# Substitutions in a nanobody against a HIT family protein

The target is a HIT family protein: MSGCVFCGIVAGEVPAFTVTDEPDGVAFLDTRPVFKGHVLVVPRTHLVTIADLPAETLPGYFRLVRRIAVAVQSGLGSGGTFVAMNNTVSQSVPHLHTHVVPRTKGDGLRGFFWPRTRYADDDEAKGFAERISAALA

The starting nanobody, numbered sequentially along its chain: EVQLLESGGGEVQPGGSLRLSCAASGFTLSSYNMHWYRQAPGKQREWVSTIGSDGSTGYAESVKGRFTISRDNAKNTLYLQMSSLRAEDTAVYYCARRILVVSPGTVWGQGTLVTVKP

A model of the two together, with the target as the first chain:
Amino acid sequence: MSGCVFCGIVAGEVPAFTVTDEPDGVAFLDTRPVFKGHVLVVPRTHLVTIADLPAETLPGYFRLVRRIAVAVQSGLGSGGTFVAMNNTVSQSVPHLHTHVVPRTKGDGLRGFFWPRTRYADDDEAKGFAERISAALA
Amino acid sequence: EVQLLESGGGEVQPGGSLRLSCAASGFTLSSYNMHWYRQAPGKQREWVSTIGSDGSTGYAESVKGRFTISRDNAKNTLYLQMSSLRAEDTAVYYCARRILVVSPGTVWGQGTLVTVKP
């Protein structure tokens, strides 16, 4: 809303390199891309995280995300895409946005940025699965 | 020349209805995604509704169920039917066509004032 740069882009007040402007959302280039062609897809209303998306808007928003991922790959000739969002942690603009990042084999995004851990045993893993399963609504 | 001209604003009581019009000239309205925005005094402009070139529609949560966007391709005119109006709907309403890729490429009308009396 007020003071939100993505709300400003949606309202047409803040300039951006807009890819599409549709009922289901707005897509525009990230100004500090991971790789050139990095697109941000935002809903038109000021929602903060994935938990804030109303159920009835989910299909339309994620259809737009899918269309952007296809267009990035076909339009730029990329080898694929990385699609992700940060919810609260590492979310620099608190207006929901999905990153659609073009990928090329060997571009360096893999493993360097994906630290891995290990469960102590199967019982620890089972415990995490049970706690998550029990929290499902 | 590409022009948008809004009309239909006015004063209305809470719970009342108004129909806003936006006459487009210089382009075929149905070929573009078209938008309604509003700006209340002292506030930033906010998105209200969009109709896509394919006829799909979207609405801000604050107006969903109360406002309906539509168009008449033969008259090259965009509409916003507003019902169950509330004081917080008081604003200048603008129609817009956004030009993709080029920033900032939005064509705006001059606006029409809607006042919902307290």

Every structure and binding outcome here is a computer prediction, with designs judged by how a model scores the interface, and none is a measurement.

## Alanine at 50 and aspartate at 56

What happens with alanine in place of Thr50 and aspartate in place of Ser56, both in the binder's CDR2? The design is inferior by the score, so the starting sequence remains our baseline. One substitution removes a hydroxyl and the other adds a negative charge, but neither design has a reliable placement on the target, and we cannot separate the two effects.

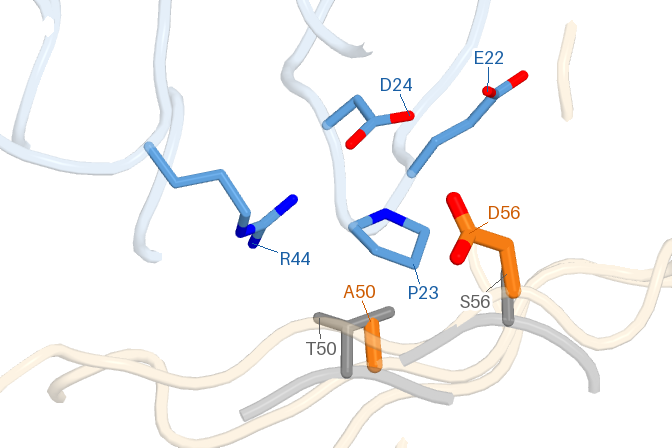
Alanine in place of Thr50 and aspartate in place of Ser56, with old side chains gray, new ones orange and target Glu22, Pro23, Asp24 and Arg44 blue. In every panel, a dashed line is a polar contact in that particular model; the text goes by what most predictions agree on, which may be fewer bonds.

## Lysine at 98

How does the binder take lysine in place of Arg98 in CDR3? By the score, it is inferior to the baseline. Lysine keeps the positive charge but offers fewer hydrogen bond donors than arginine. That may matter, though with both poses uncertain we cannot point to a lost bond.

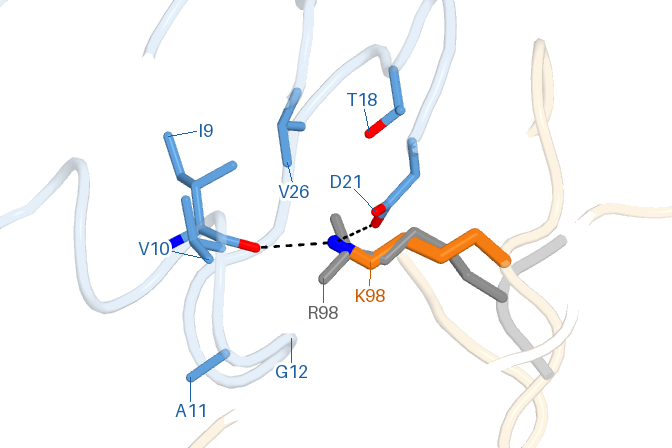
Lysine in place of Arg98, with target residues including Ile9, Val10, Thr18 and Asp21.

## Lysine at 58

What about lysine in place of Gly58 in CDR2? This scores as inferior, and glycine stays. A long, charged side chain appears where there was none, but the model cannot settle where either binder sits, so contacts offer no explanation.

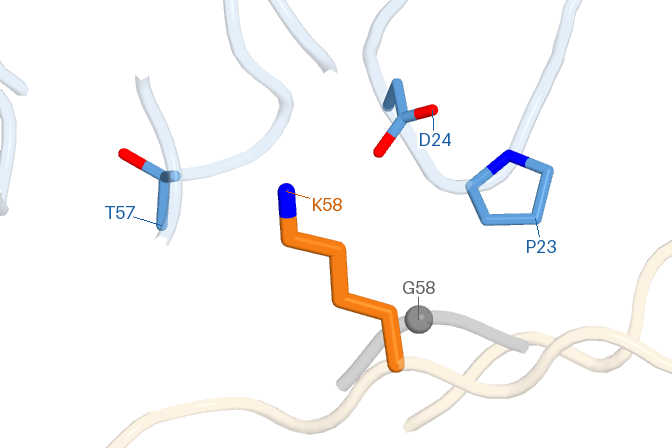
Lysine in place of Gly58, with target Pro23, Asp24 and Thr57.

## Leucine at 104

Does leucine in place of Pro104 in CDR3 help or hurt? It gives an inferior score and is set aside. Leucine frees the backbone from proline's ring and adds hydrophobic bulk. Without a trustworthy pose, we cannot say which matters.

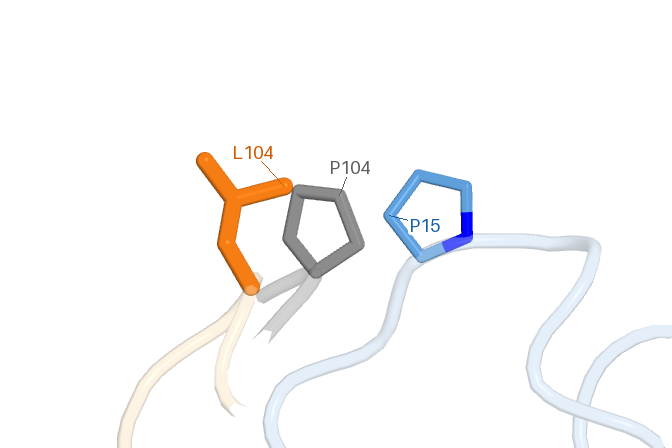
Leucine in place of Pro104, with target Pro15.

## Tryptophan at 50

What would you expect from tryptophan in place of Thr50 in CDR2? The result is inferior by the score, leaving the baseline unchanged. Such a large ring may be hard to accommodate, but the docking is too uncertain, before and after, to show a cause.

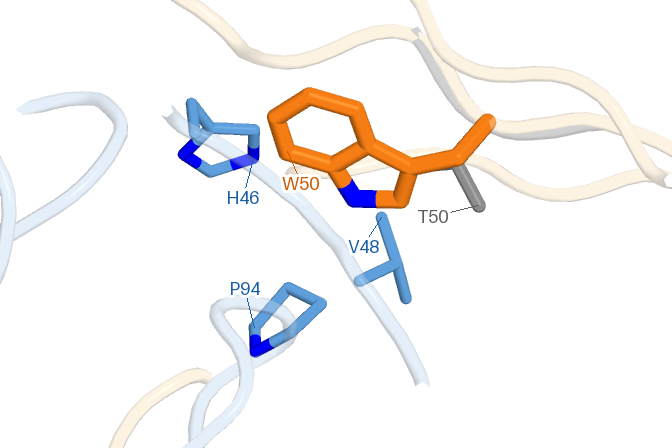
Tryptophan in place of Thr50, with the old binder laid onto the new pose and target His46, Val48 and Pro94 drawn.

## Arginine at 103

How does arginine in place of Ser103 in CDR3 fare? It is superior by the score and becomes the baseline. The model now places the binder with confidence, and Arg103 rests against target Phe17. Arginine has a long aliphatic stem and a flat tip, so the benefit plausibly comes from covering a surface that serine is too short to reach.

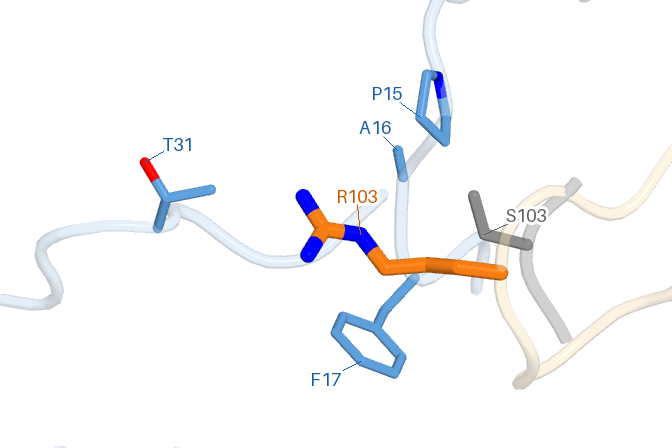
Arginine in place of Ser103, with target Pro15, Ala16, Phe17 and Thr31.

## Phenylalanine at 106

What does phenylalanine in place of Thr106 in CDR3 do? The score rates this design superior, and we carry it forward. Threonine only grazes target Gly12, whereas the ring lies against both Ala11 and Gly12, at the end of a target helix. Such small residues probably leave room for a broad aromatic face. Elsewhere, binder Gln44 gains contact with target Ser2, and binder Arg98 gains a hydrogen bond to target Thr18.

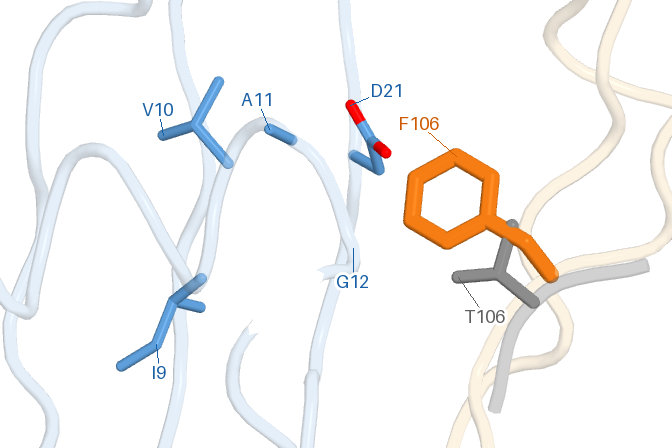
Phenylalanine in place of Thr106, with target residues including Val10, Ala11 and Gly12.

## Aspartate at 106

And if we put aspartate in place of Phe106? The design is far inferior by the score, so phenylalanine stays. The ring that covers target Ala11 and Gly12 is gone, and the binder no longer has a dependable pose. A short carboxylate is costly to strip of water and probably suits this uncharged patch poorly.

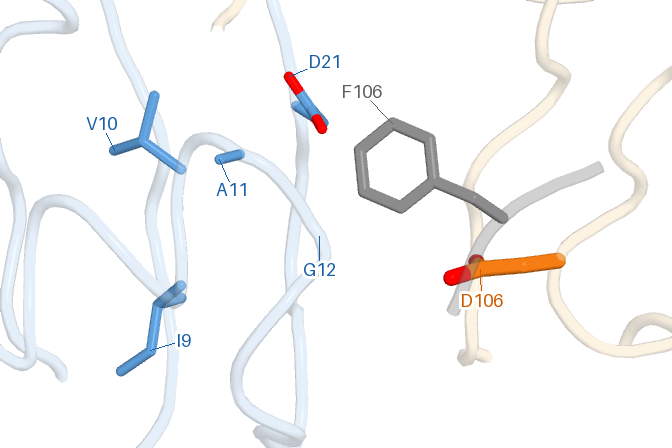
Aspartate in place of Phe106, with target residues including Val10, Ala11 and Gly12.

## Tyrosine at 100

Where does tyrosine in place of Leu100 in CDR3 leave us? With an inferior score and the same baseline. Leucine lies along target Thr18, Val19 and Thr20. Tyrosine adds a hydrogen bond to the backbone of target Asp21 but gives up Val19. Binder Arg98 and Val101 also lose their hydrogen bonds to target Thr18, and binder Arg103 parts from target Pro15. One new bond apparently cannot pay for disturbing the rest of the loop.

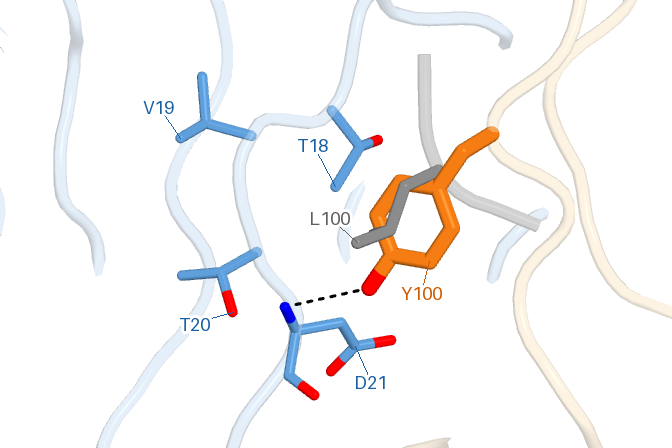
Tyrosine in place of Leu100, with target Thr18, Val19, Thr20 and Asp21.

## Leucine at 35

What follows from leucine in place of His35 in CDR1? By the score this is far inferior, and histidine is kept. His35 both touches target Asp21 and forms a hydrogen bond with it, while the leucine design cannot be placed reliably. Leucine's side chain has no donor, so it would likely leave that carboxylate short of a partner.

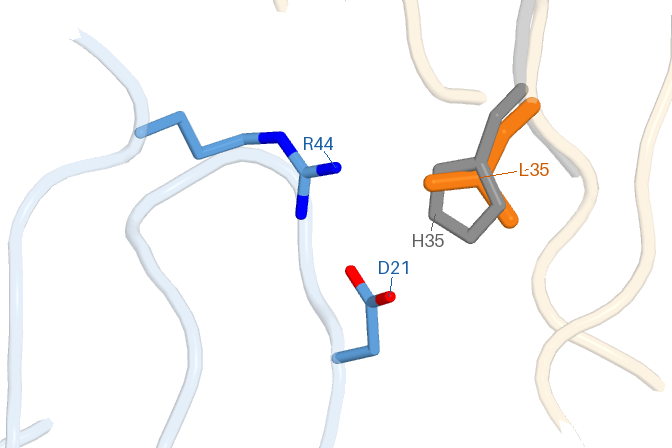
Leucine in place of His35, with target Asp21 and Arg44.

## Tyrosine at 35

How about tyrosine in place of His35? It too scores as far inferior to the baseline, and the pose again becomes uncertain. Tyrosine can donate a hydrogen bond, but its hydroxyl sits farther from the backbone than histidine's nitrogens. Together, the two substitutions suggest that target Asp21 needs a polar partner of a particular reach.

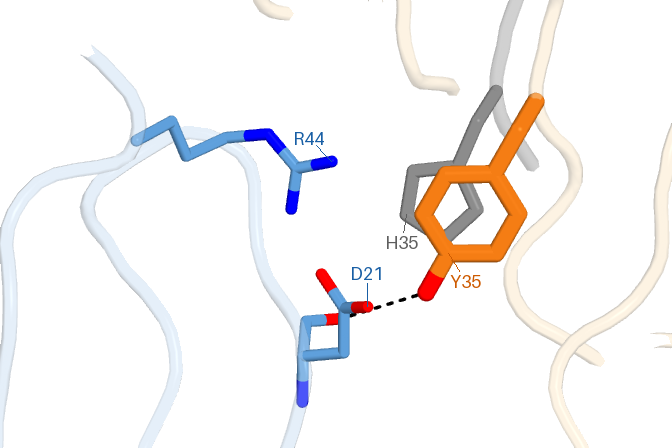
Tyrosine in place of His35, with target Asp21 and Arg44.

## Alanine at 58 and leucine at 103

What comes of alanine in place of Gly58 in CDR2, together with leucine in place of Arg103 in CDR3? The pair is superior by the score, and both enter the baseline. Alanine's methyl group settles against target Pro23, which glycine hardly reaches. Leucine covers the same target Pro15, Ala16 and Phe17 as arginine does in the previous baseline, suggesting that this nonpolar stretch needs no charge. Binder Thr50, meanwhile, loses contact with target Glu22. Because the substitutions arrive together, neither can claim the gain alone.

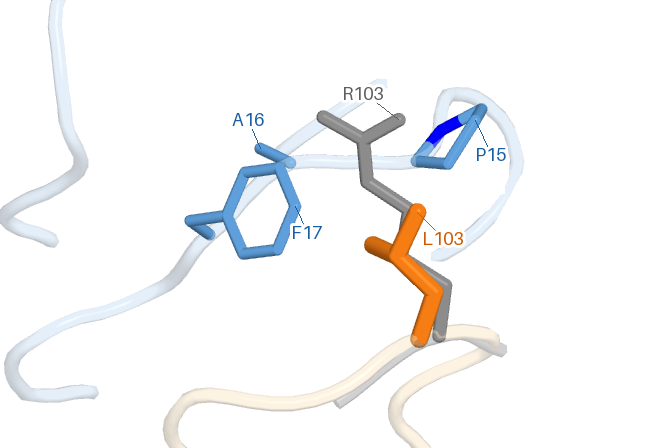
Leucine in place of Arg103, with target Pro15, Ala16 and Phe17.

## Phenylalanine at 100

How does phenylalanine in place of Leu100 compare? Its score is far inferior, and leucine remains. The ring still meets target Thr18, Val19 and Thr20, so look at the other positions. Binder Val101 loses its backbone hydrogen bond with target Thr18, binder Arg45 loses its backbone hydrogen bond to target Glu13, and binder Leu103 comes away from target Phe17. As with tyrosine, an aromatic ring here seems to push other contacts out of alignment.

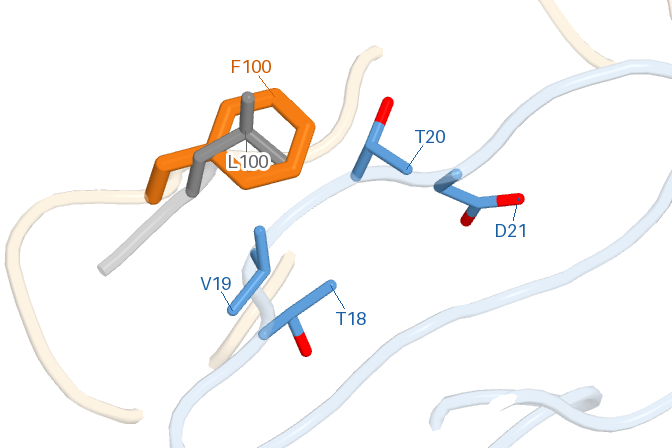
Phenylalanine in place of Leu100, with target Thr18, Val19, Thr20 and Asp21.

## Tyrosine at 100 and serine at 106

What if CDR3 carries tyrosine in place of Leu100 and serine in place of Phe106? The combination is far inferior by the score, and neither is kept. In the baseline, Leu100 lines target Thr18 through Thr20 and Phe106 covers target Gly12, but the new design finds no convincing placement. Added bulk at one site and lost surface at the other may both contribute, though serine is not tested alone.

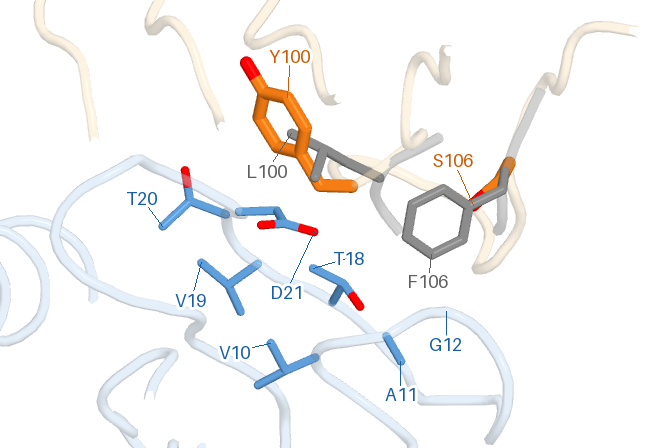
Tyrosine in place of Leu100 and serine in place of Phe106, with target residues including Ala11, Gly12, Thr18, Val19 and Thr20.

## Leucine at 51

What is the effect of leucine in place of Ile51 in CDR2? The design is about level by the score, so the baseline stands. Both isomers merely brush target Pro23, which suggests a peripheral position. Binder Asn33 stops pressing against target Asp21, at no evident cost.

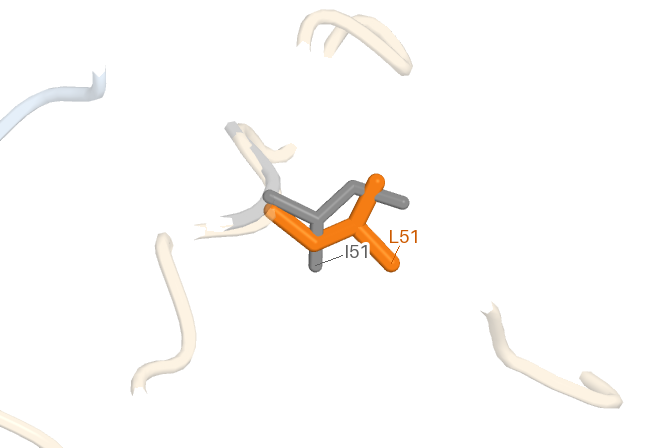
Leucine in place of Ile51, with no target residue near enough to be drawn.

## Alanine at 104

Which way does alanine in place of Pro104 in CDR3 move the result? The design proves superior by the score and is adopted. Proline makes no consistent contact with the target, whereas alanine nestles against target Pro15. A small residue with a freer backbone may let the loop approach more closely. Leucine's earlier setback here fits a preference for small size, although it comes from a different baseline with an uncertain pose.

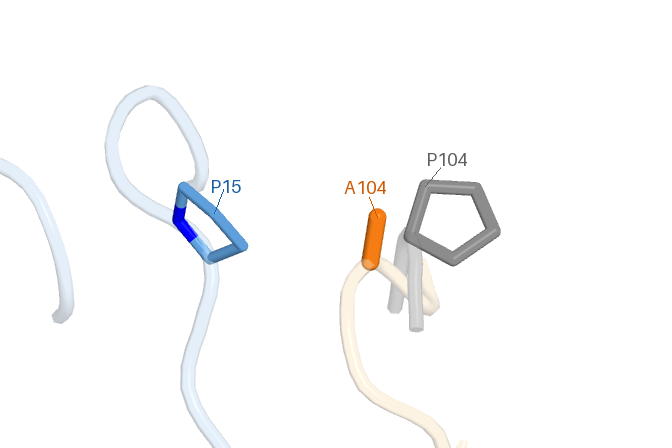
Alanine in place of Pro104, with target Pro15.

## What the predictions favor

The best design overall carries alanine in place of Gly58, leucine in place of Ser103, alanine in place of Pro104 and phenylalanine in place of Thr106. It is far superior to the start by the score, and its interface is predicted with confidence.

Its sequence is: EVQLLESGGGEVQPGGSLRLSCAASGFTLSSYNMHWYRQAPGKQREWVSTIGSDGSTAYAESVKGRFTISRDNAKNTLYLQMSSLRAEDTAVYYCARRILVVLAGFVWGQGTLVTVKP

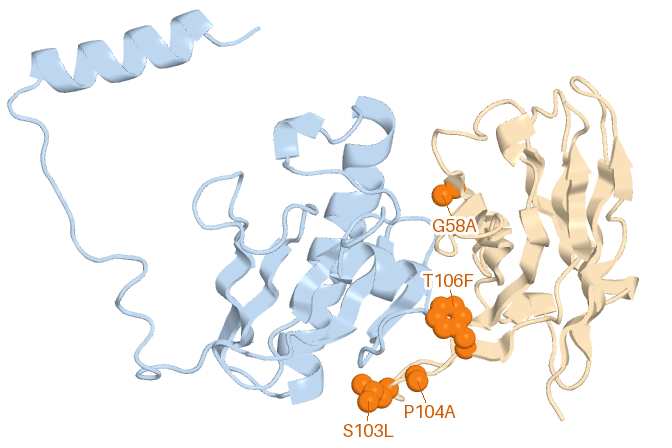
The whole final complex, with the target pale blue, the binder pale orange and the side chains that differ from the start as orange spheres.

So what does this target want from a binder? In CDR3, the predictions favor nonpolar side chains sized to their sites: Leu100 along target Thr18 through Thr20, Leu103 over target Pro15 through Phe17, a small Ala104 beside target Pro15, and an aromatic Phe106 on target Gly12. This packing accompanies backbone hydrogen bonds from binder Val101 to target Thr18 and from binder Leu103 to target Ala16.

Around target Asp21, they favor well-placed polar groups. Binder His35 hydrogen bonds to it, Asn33 bonds to its backbone, and Arg98 forms a salt bridge with it while also bonding to target Thr18 and the backbones of Ile9 and Val10.

CDR2 and the framework complete the modelled interface. The binder's small Thr50 and Ala58 meet target Pro23, and its Thr50 and Tyr37 hydrogen bond to target Arg44. Binder Trp47 lies against target Arg44 and Thr45, while binder Tyr37 and Arg45 between them engage target Val10, Ala11 and Glu13. These framework residues are never varied, so their value is inferred from contacts alone.

The predictions argue against aromatic rings at binder position 100, leucine or tyrosine at 35, and aspartate at 106. With less structural support, they also disfavor lysine at 58 or 98, tryptophan at 50 and leucine at 104. Above all, they favor adding packing where there is room while preserving the hydrogen bonds to target Thr18 and Asp21.